The starting design is a 79-residue minibinder that rests its first and fourth helices against a polymerase nucleotidyl transferase domain-containing protein from Desulfuromonadales. The target sequence may be just one domain of that protein.

Target: MPLSAGDRALALELKERLAGLGELVEFRVFGPRLRGDEARDMDVWAVFATVDGTLQMQVDAACIAVGFENGVTLCPLISSQNEASSPDAPPIVQKIRSEGVQI

Starting design: SDLETLRDWVRRRSGEIENPELRRELVAIADRAVAGGQTPAEVADQLDALEEEFADVPLPFPDFQFFQYIIQYVFYLER

The predicted pose of the binder on its target:
């Protein structure tokens, strides 16, 4: 369940990079790194005030850069604040909010 | 079940899609996922192909996210 110190430090580095791209409201790690699986991938979820295609491209580029520097594949999922807080939010978003680790 | 939750969400959100063929195909994929007999990778491949075929159809949120929400959930449930 808990992230290793190394994984938390990596997540914080990515979070700081993403905060420069837009108004970052929430950032969580989810997926196999939380369930005891040893995986190359770290799944992250980032909530921004607003989202568009340009932001998606910038997030993808940041994940590639930070991931390359650290030898980890960073797999982003992003959501707008309105969508993340909706009662009809996507089921994956609901799972991440209940089970993901907030950074 | 978690797959039934996904199918129900897909059916509700597909009602906002104006293209009837895309609506039909999304519902069919979700129904098959609940019925079993497909791996998450097979579901993802179907969704990727559908996204490419219907790339010009507007969706109920940023278009690039709709398919990823479904794909990420089916992998999340297996992992």
């Amino acid at each position: 369940m808990p992230l290793s110190a190394g994984d938390r430090a990596l997540a914080l580095e990515l979070k700081e990079r993403l905060a420069g791209l837009g108004e970052l409201v929430e950032f969580r790690v989810f997926g196999p790194r939380l369930r005891g699986d040893e995986a190359r991938d770290m799944d992250v979820w980032a909530v921004f005030a607003t989202v568009d295609g340009t932001l998606q491209m910038q997030v993808d580029a940041a994940c590639i850069a930070v991931g390359f520097e650290n030898g980890v594949t960073l797999c982003p999922l992003i959501s707008s604040q309105n969508e993340a807080s909706s009662p009809d939010a996507p089921p994956i978003v609901q799972k991440i909010r209940s089970e993901g680790v907030q950074i | 079940s978690d797959l039934e939750t996904l199918r129900d969400w897909v059916r509700r959100r597909s009602g906002e899609i104006e293209n009837p063929e895309l609506r039909r195909e999304l519902v069919a994929i979700a129904d098959r996922a609940v019925a079993g007999g497909q791996t998450p990778a097979e579901v993802a491949d179907q969704l990727d192909a559908l996204e490419e075929e219907f790339a010009d159809v507007p969706l109920p949120f940023p278009d690039f996210q709709f398919f990823q929400y479904i794909i990420q959930y089916v992998f999340y449930l297996e992992r």

The binder's first helix lies along target D88, P90 and P91, while the fourth sets Y69, Y73 and Y76 around target I92. Every structure and change in binding described here comes from computer modelling, with nothing measured.

## Phenylalanine at 9

What does W9F do, given that binder W9 lies against target P90 and P91 and hydrogen-bonds to the backbone of D88?

The substitution is predicted to be harmless, but is not carried forward. F9 keeps the proline contacts without the hydrogen bond, suggesting that the aromatic ring matters more.

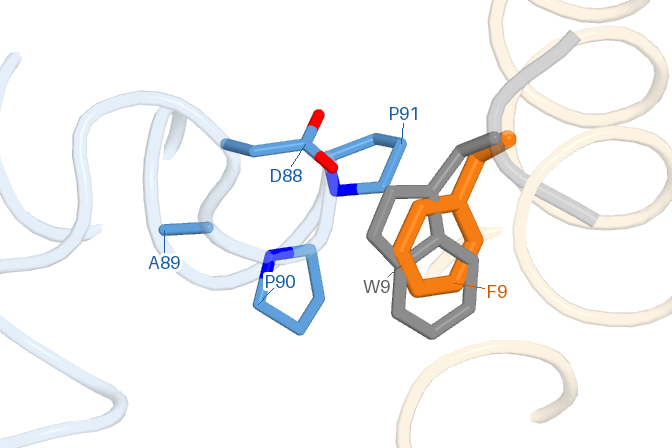
W9F beside target D88, P90 and P91, with the old side chain gray, the new one orange and target residues blue. Only one of the repeated predictions is pictured each time, with dashes for its possible hydrogen bonds; some don't hold up in repeat predictions, and the text doesn't count them.

## Asparagine at 64

Binder F64 makes no consistent contact with the target, so what comes of F64N?

Predicted binding is about the same, and F64 stays. N64 also finds no lasting partner, which probably explains the indifference.

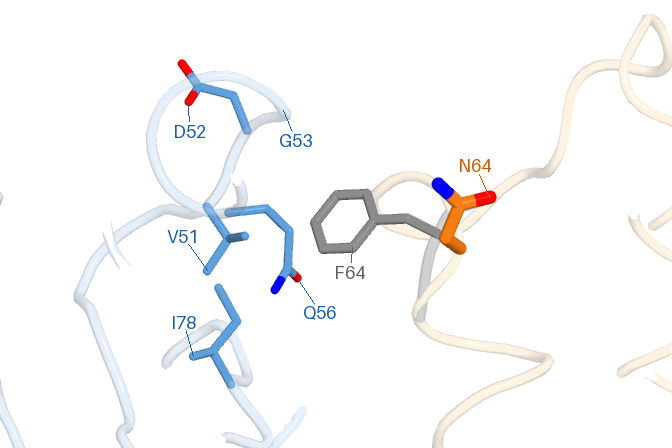
F64N with target V51, Q56 and I78.

## Phenylalanine at 73

Binder Y73 nestles against target P91, I92 and K95. How does Y73F fare?

The predicted effect is neutral, and tyrosine remains. F73 meets the same residues, so the hydroxyl appears dispensable.

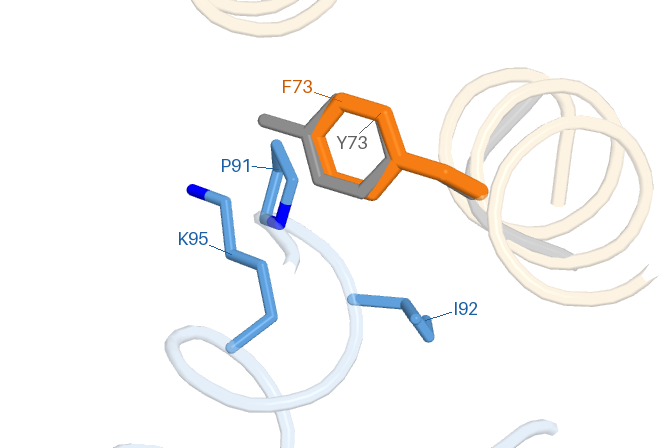
Y73F with target P91, I92 and K95.

## Glycine at 79

The binder's terminal R79 hydrogen-bonds through its backbone to target R35, bringing like charges close. What follows from R79G?

Little change in binding is expected, and R79 is retained. G79 has no persistent contact, so losing the bond may offset relieving the repulsion.

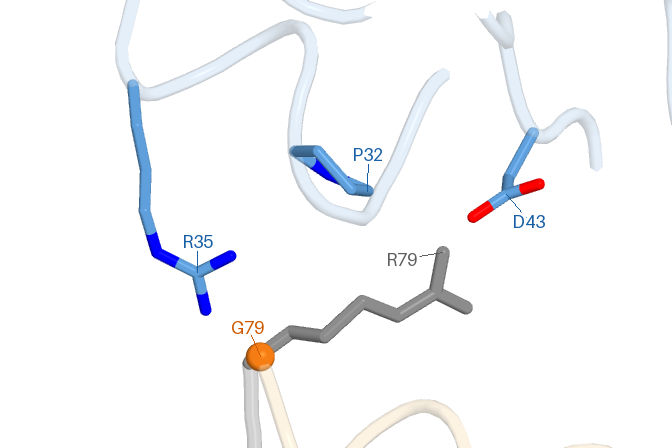
R79G near target P32, R35 and D43.

## Positions 9, 69 and 73

What happens with W9R, Y69R and Y73L together? Binder W9 and Y73 flank target P91, while Y69 touches target L77, P90, I92 and V93 and hydrogen-bonds to S79, E83 and the I78 backbone.

This variant is expected to be a far weaker binder and is dropped. It cannot be placed reliably on the target. Removing so much aromatic surface is a plausible cause, though no single substitution can be blamed.

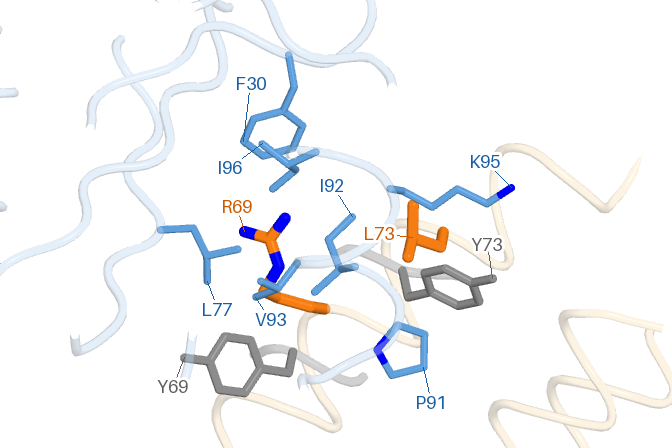
Y69R and Y73L laid onto the earlier design's pose, near target L77, P91, I92 and K95.

## Lysine at 69

What about Y69K alone, replacing the binder ring that sits between target L77, E83 and I92?

Predicted binding is stronger, and this becomes the working design. K69 keeps the hydrogen bond to the target's I78 backbone and forms a salt bridge with E83. Lysine probably suits the site because its hydrocarbon stem can lie along target L77, P90 and I92 while its charged tip reaches the acid.

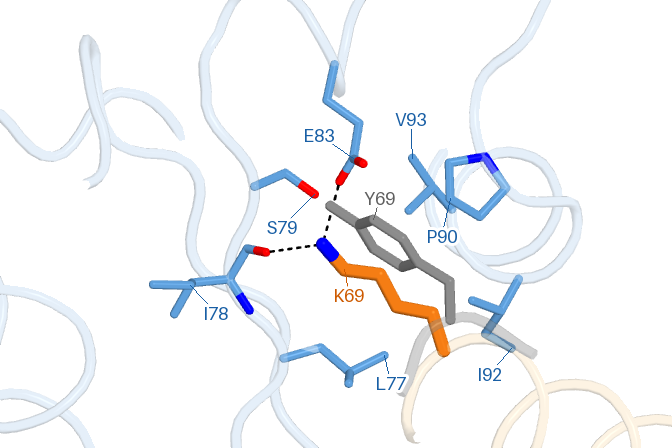
Y69K with target L77, I78, E83, P90 and I92.

## Tyrosine at 65

Binder Q65 now touches target Q56 and L77 and hydrogen-bonds to the backbones of P76 and I78. Where does Q65Y lead?

It is expected to hurt badly, so Q65 stays. Y65 contacts all those target residues and hydrogen-bonds to D60, but loses the backbone bonds. The ring may be too bulky here, although the contacts alone do not explain so large a drop.

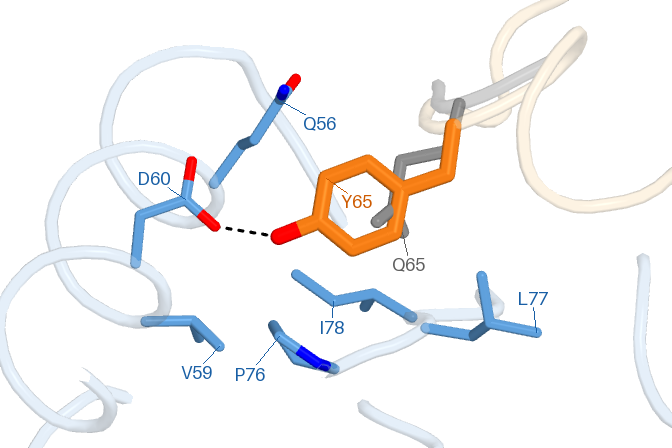
Q65Y with target Q56, D60, P76, L77 and I78.

## Serine at 73

How does Y73S affect a design whose Y73 ring covers target P91, I92 and K95?

Predicted binding is weaker, and the variant is set aside. S73 hydrogen-bonds to the target's I92 backbone, which apparently cannot repay the lost nonpolar contact.

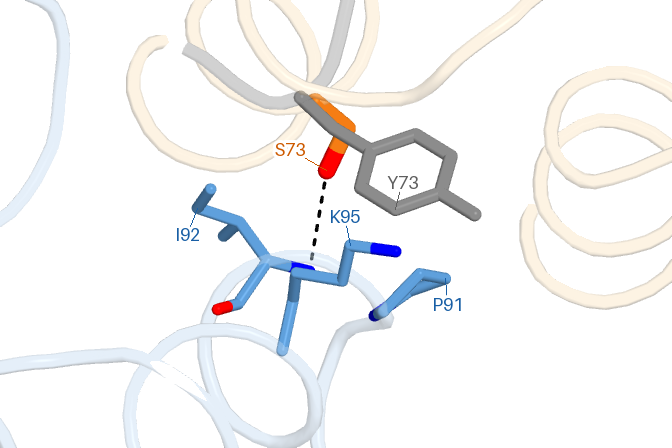
Y73S with target P91, I92 and K95.

## Tryptophan at 73

And what does Y73W do at that same patch of target P91, I92 and K95?

The predicted effect is strongly negative, so Y73 remains. W73 touches the same residues, leaving no clear explanation in the contacts. The site may simply fit a single ring better than a fused pair.

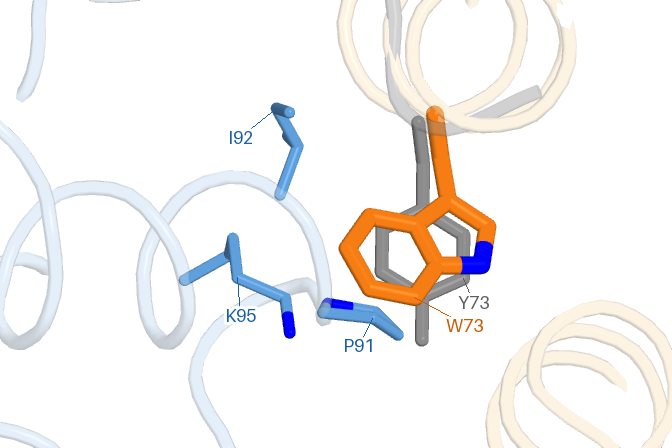
Y73W with target P91, I92 and K95.

## Positions 6, 65 and 73

What comes of combining L6Y, Q65E and Y73F? Binder L6 and Y73 both touch target P91, and Q65 bonds to the target backbone at P76 and I78.

The combination is predicted to be very harmful and is discarded. No dependable bound structure emerges. Y73F was tolerated earlier, which casts suspicion on the other substitutions without separating them.

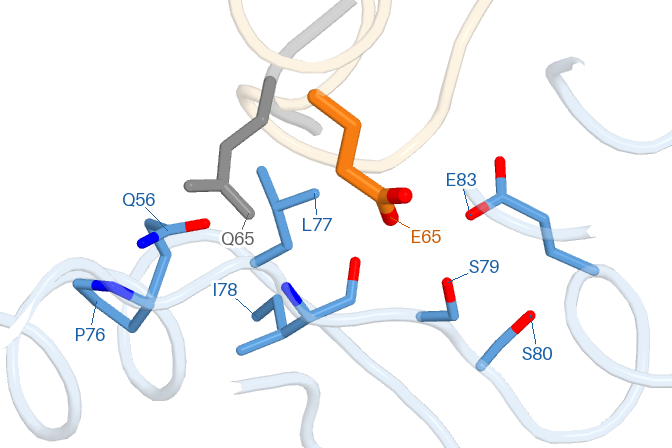
Q65E laid onto the earlier design's pose, near target Q56, P76, I78 and E83.

## Leucine at 65

How does Q65L fare, replacing the binder glutamine that lies by target Q56 and L77 and bonds to the neighboring backbone?

The substitution is expected to help, and it enters the working design. L65 only grazes target V51, Q56 and I78, but binder F61 now meets target V51 and D52, and binder R13 forms a salt bridge with target D88. The gain may come from this resettling more than from leucine's own contacts.

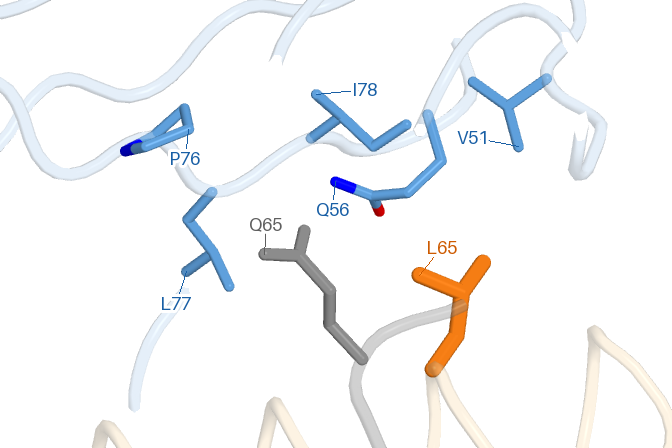
Q65L with target V51, Q56 and I78.

## Positions 53, 69 and 70

What do E53R, K69Y and I70V do together? Binder E53 and I70 have no regular target partners, while K69 lies among target L77, P90, I92 and V93 and pairs with E83.

The predicted effect is positive, and all three are carried forward. R53 and V70 also lack steady contacts. Y69 fills its old site, hydrogen-bonding to target S79 and the I78 backbone, while binder R13 takes over the salt bridge to target E83. That division of labor may help, but the credit cannot be assigned to one substitution.

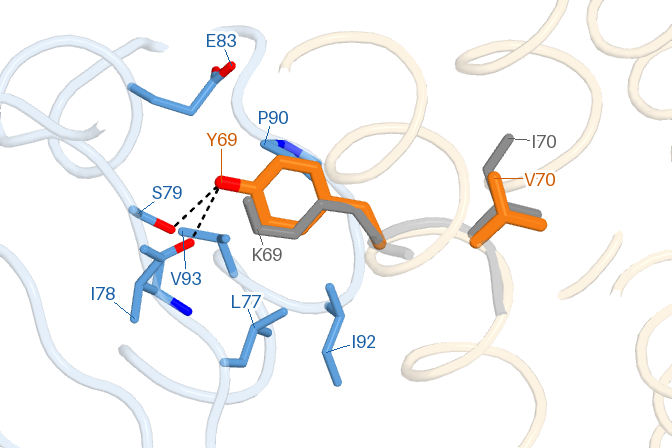
K69Y and I70V with target L77, I78, S79, E83 and I92.

## Lysine at 12

Binder R12 forms a salt bridge with target D88. What does R12K change?

Predicted binding holds level, and R12 is kept. K12 makes the same bridge, so either positive side chain seems to serve.

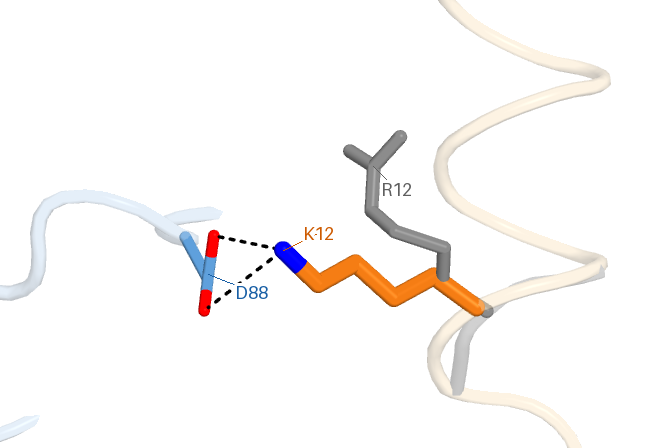
R12K beside target D88.

## Tyrosine at 12

What about R12Y, which puts an uncharged ring in place of the arginine paired with target D88?

It is predicted to be harmless, and the working design stands. Y12 leans on D88 and hydrogen-bonds to it, suggesting that a charge is optional here.

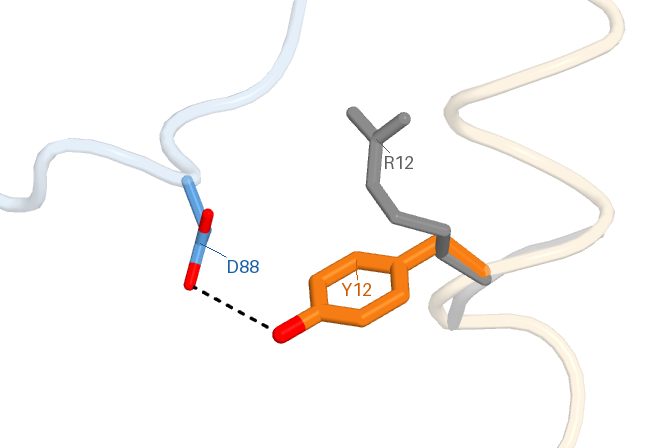
R12Y beside target D88.

## Positions 5, 53 and 65

Binder T5 touches target P91, R53 has no steady partner, and L65 brushes target V51 and I78. What results from T5V, R53E and L65Q?

Predicted binding is much weaker, and none is adopted. V5 still meets target P91, E53 remains unpartnered, and Q65 hydrogen-bonds to target Q56 and touches L77. Undoing the earlier changes at 53 and 65 may be costly, but the contacts do not reveal the cause.

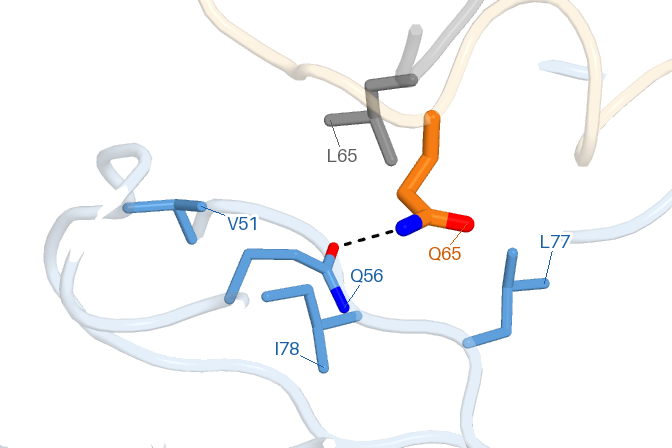
L65Q with target V51, Q56, L77 and I78.

## Lysine at 9

Binder W9 now spans target D88, A89, P90 and P91, still bonding to the D88 backbone. How does W9K turn out?

The variant is expected to be a far weaker binder, so W9 stays. Its placement on the target is uncertain. Since phenylalanine was tolerated earlier, the likely loss is a flat ring against the prolines.

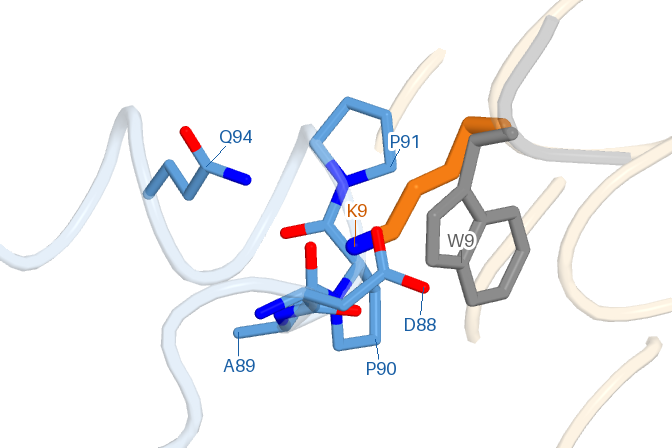
W9K laid onto the earlier design's pose, near target D88, A89, P90 and P91.

## What this target wants

The best design overall carries E53R, Q65L and I70V, with tyrosine restored at 69. Its modelled interface is confident, and its predicted binding is far stronger than the starting design's.

Final design: SDLETLRDWVRRRSGEIENPELRRELVAIADRAVAGGQTPAEVADQLDALEERFADVPLPFPDFLFFQYVIQYVFYLER

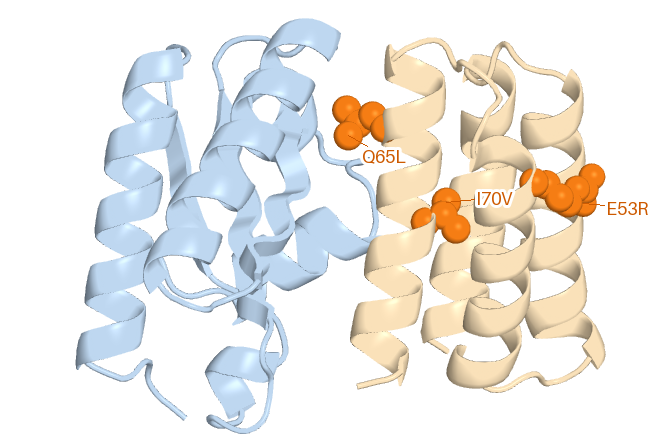
The final complex, with the target pale blue, the binder pale orange and side chains that differ from the start as orange spheres.

The predictions favor aromatic cover for the target's P90, P91 and I92: tryptophan or phenylalanine at binder position 9, and tyrosine or phenylalanine at 73. Binder Y76, never varied, extends that cover to target F30. Position 69 suits tyrosine or lysine, each combining nonpolar contact with a hydrogen bond to the target's I78 backbone.

Both improvements involving 69 leave a positive partner for target E83, either K69 or R13. Position 12 accepts arginine, lysine or tyrosine against target D88. Leucine is favored at 65, with binder F61 settled near target V51. R53 and V70 belong to the best design, though their separate value is unknown.

The predictions argue against lysine at 9, tyrosine at 65, and serine or tryptophan at 73.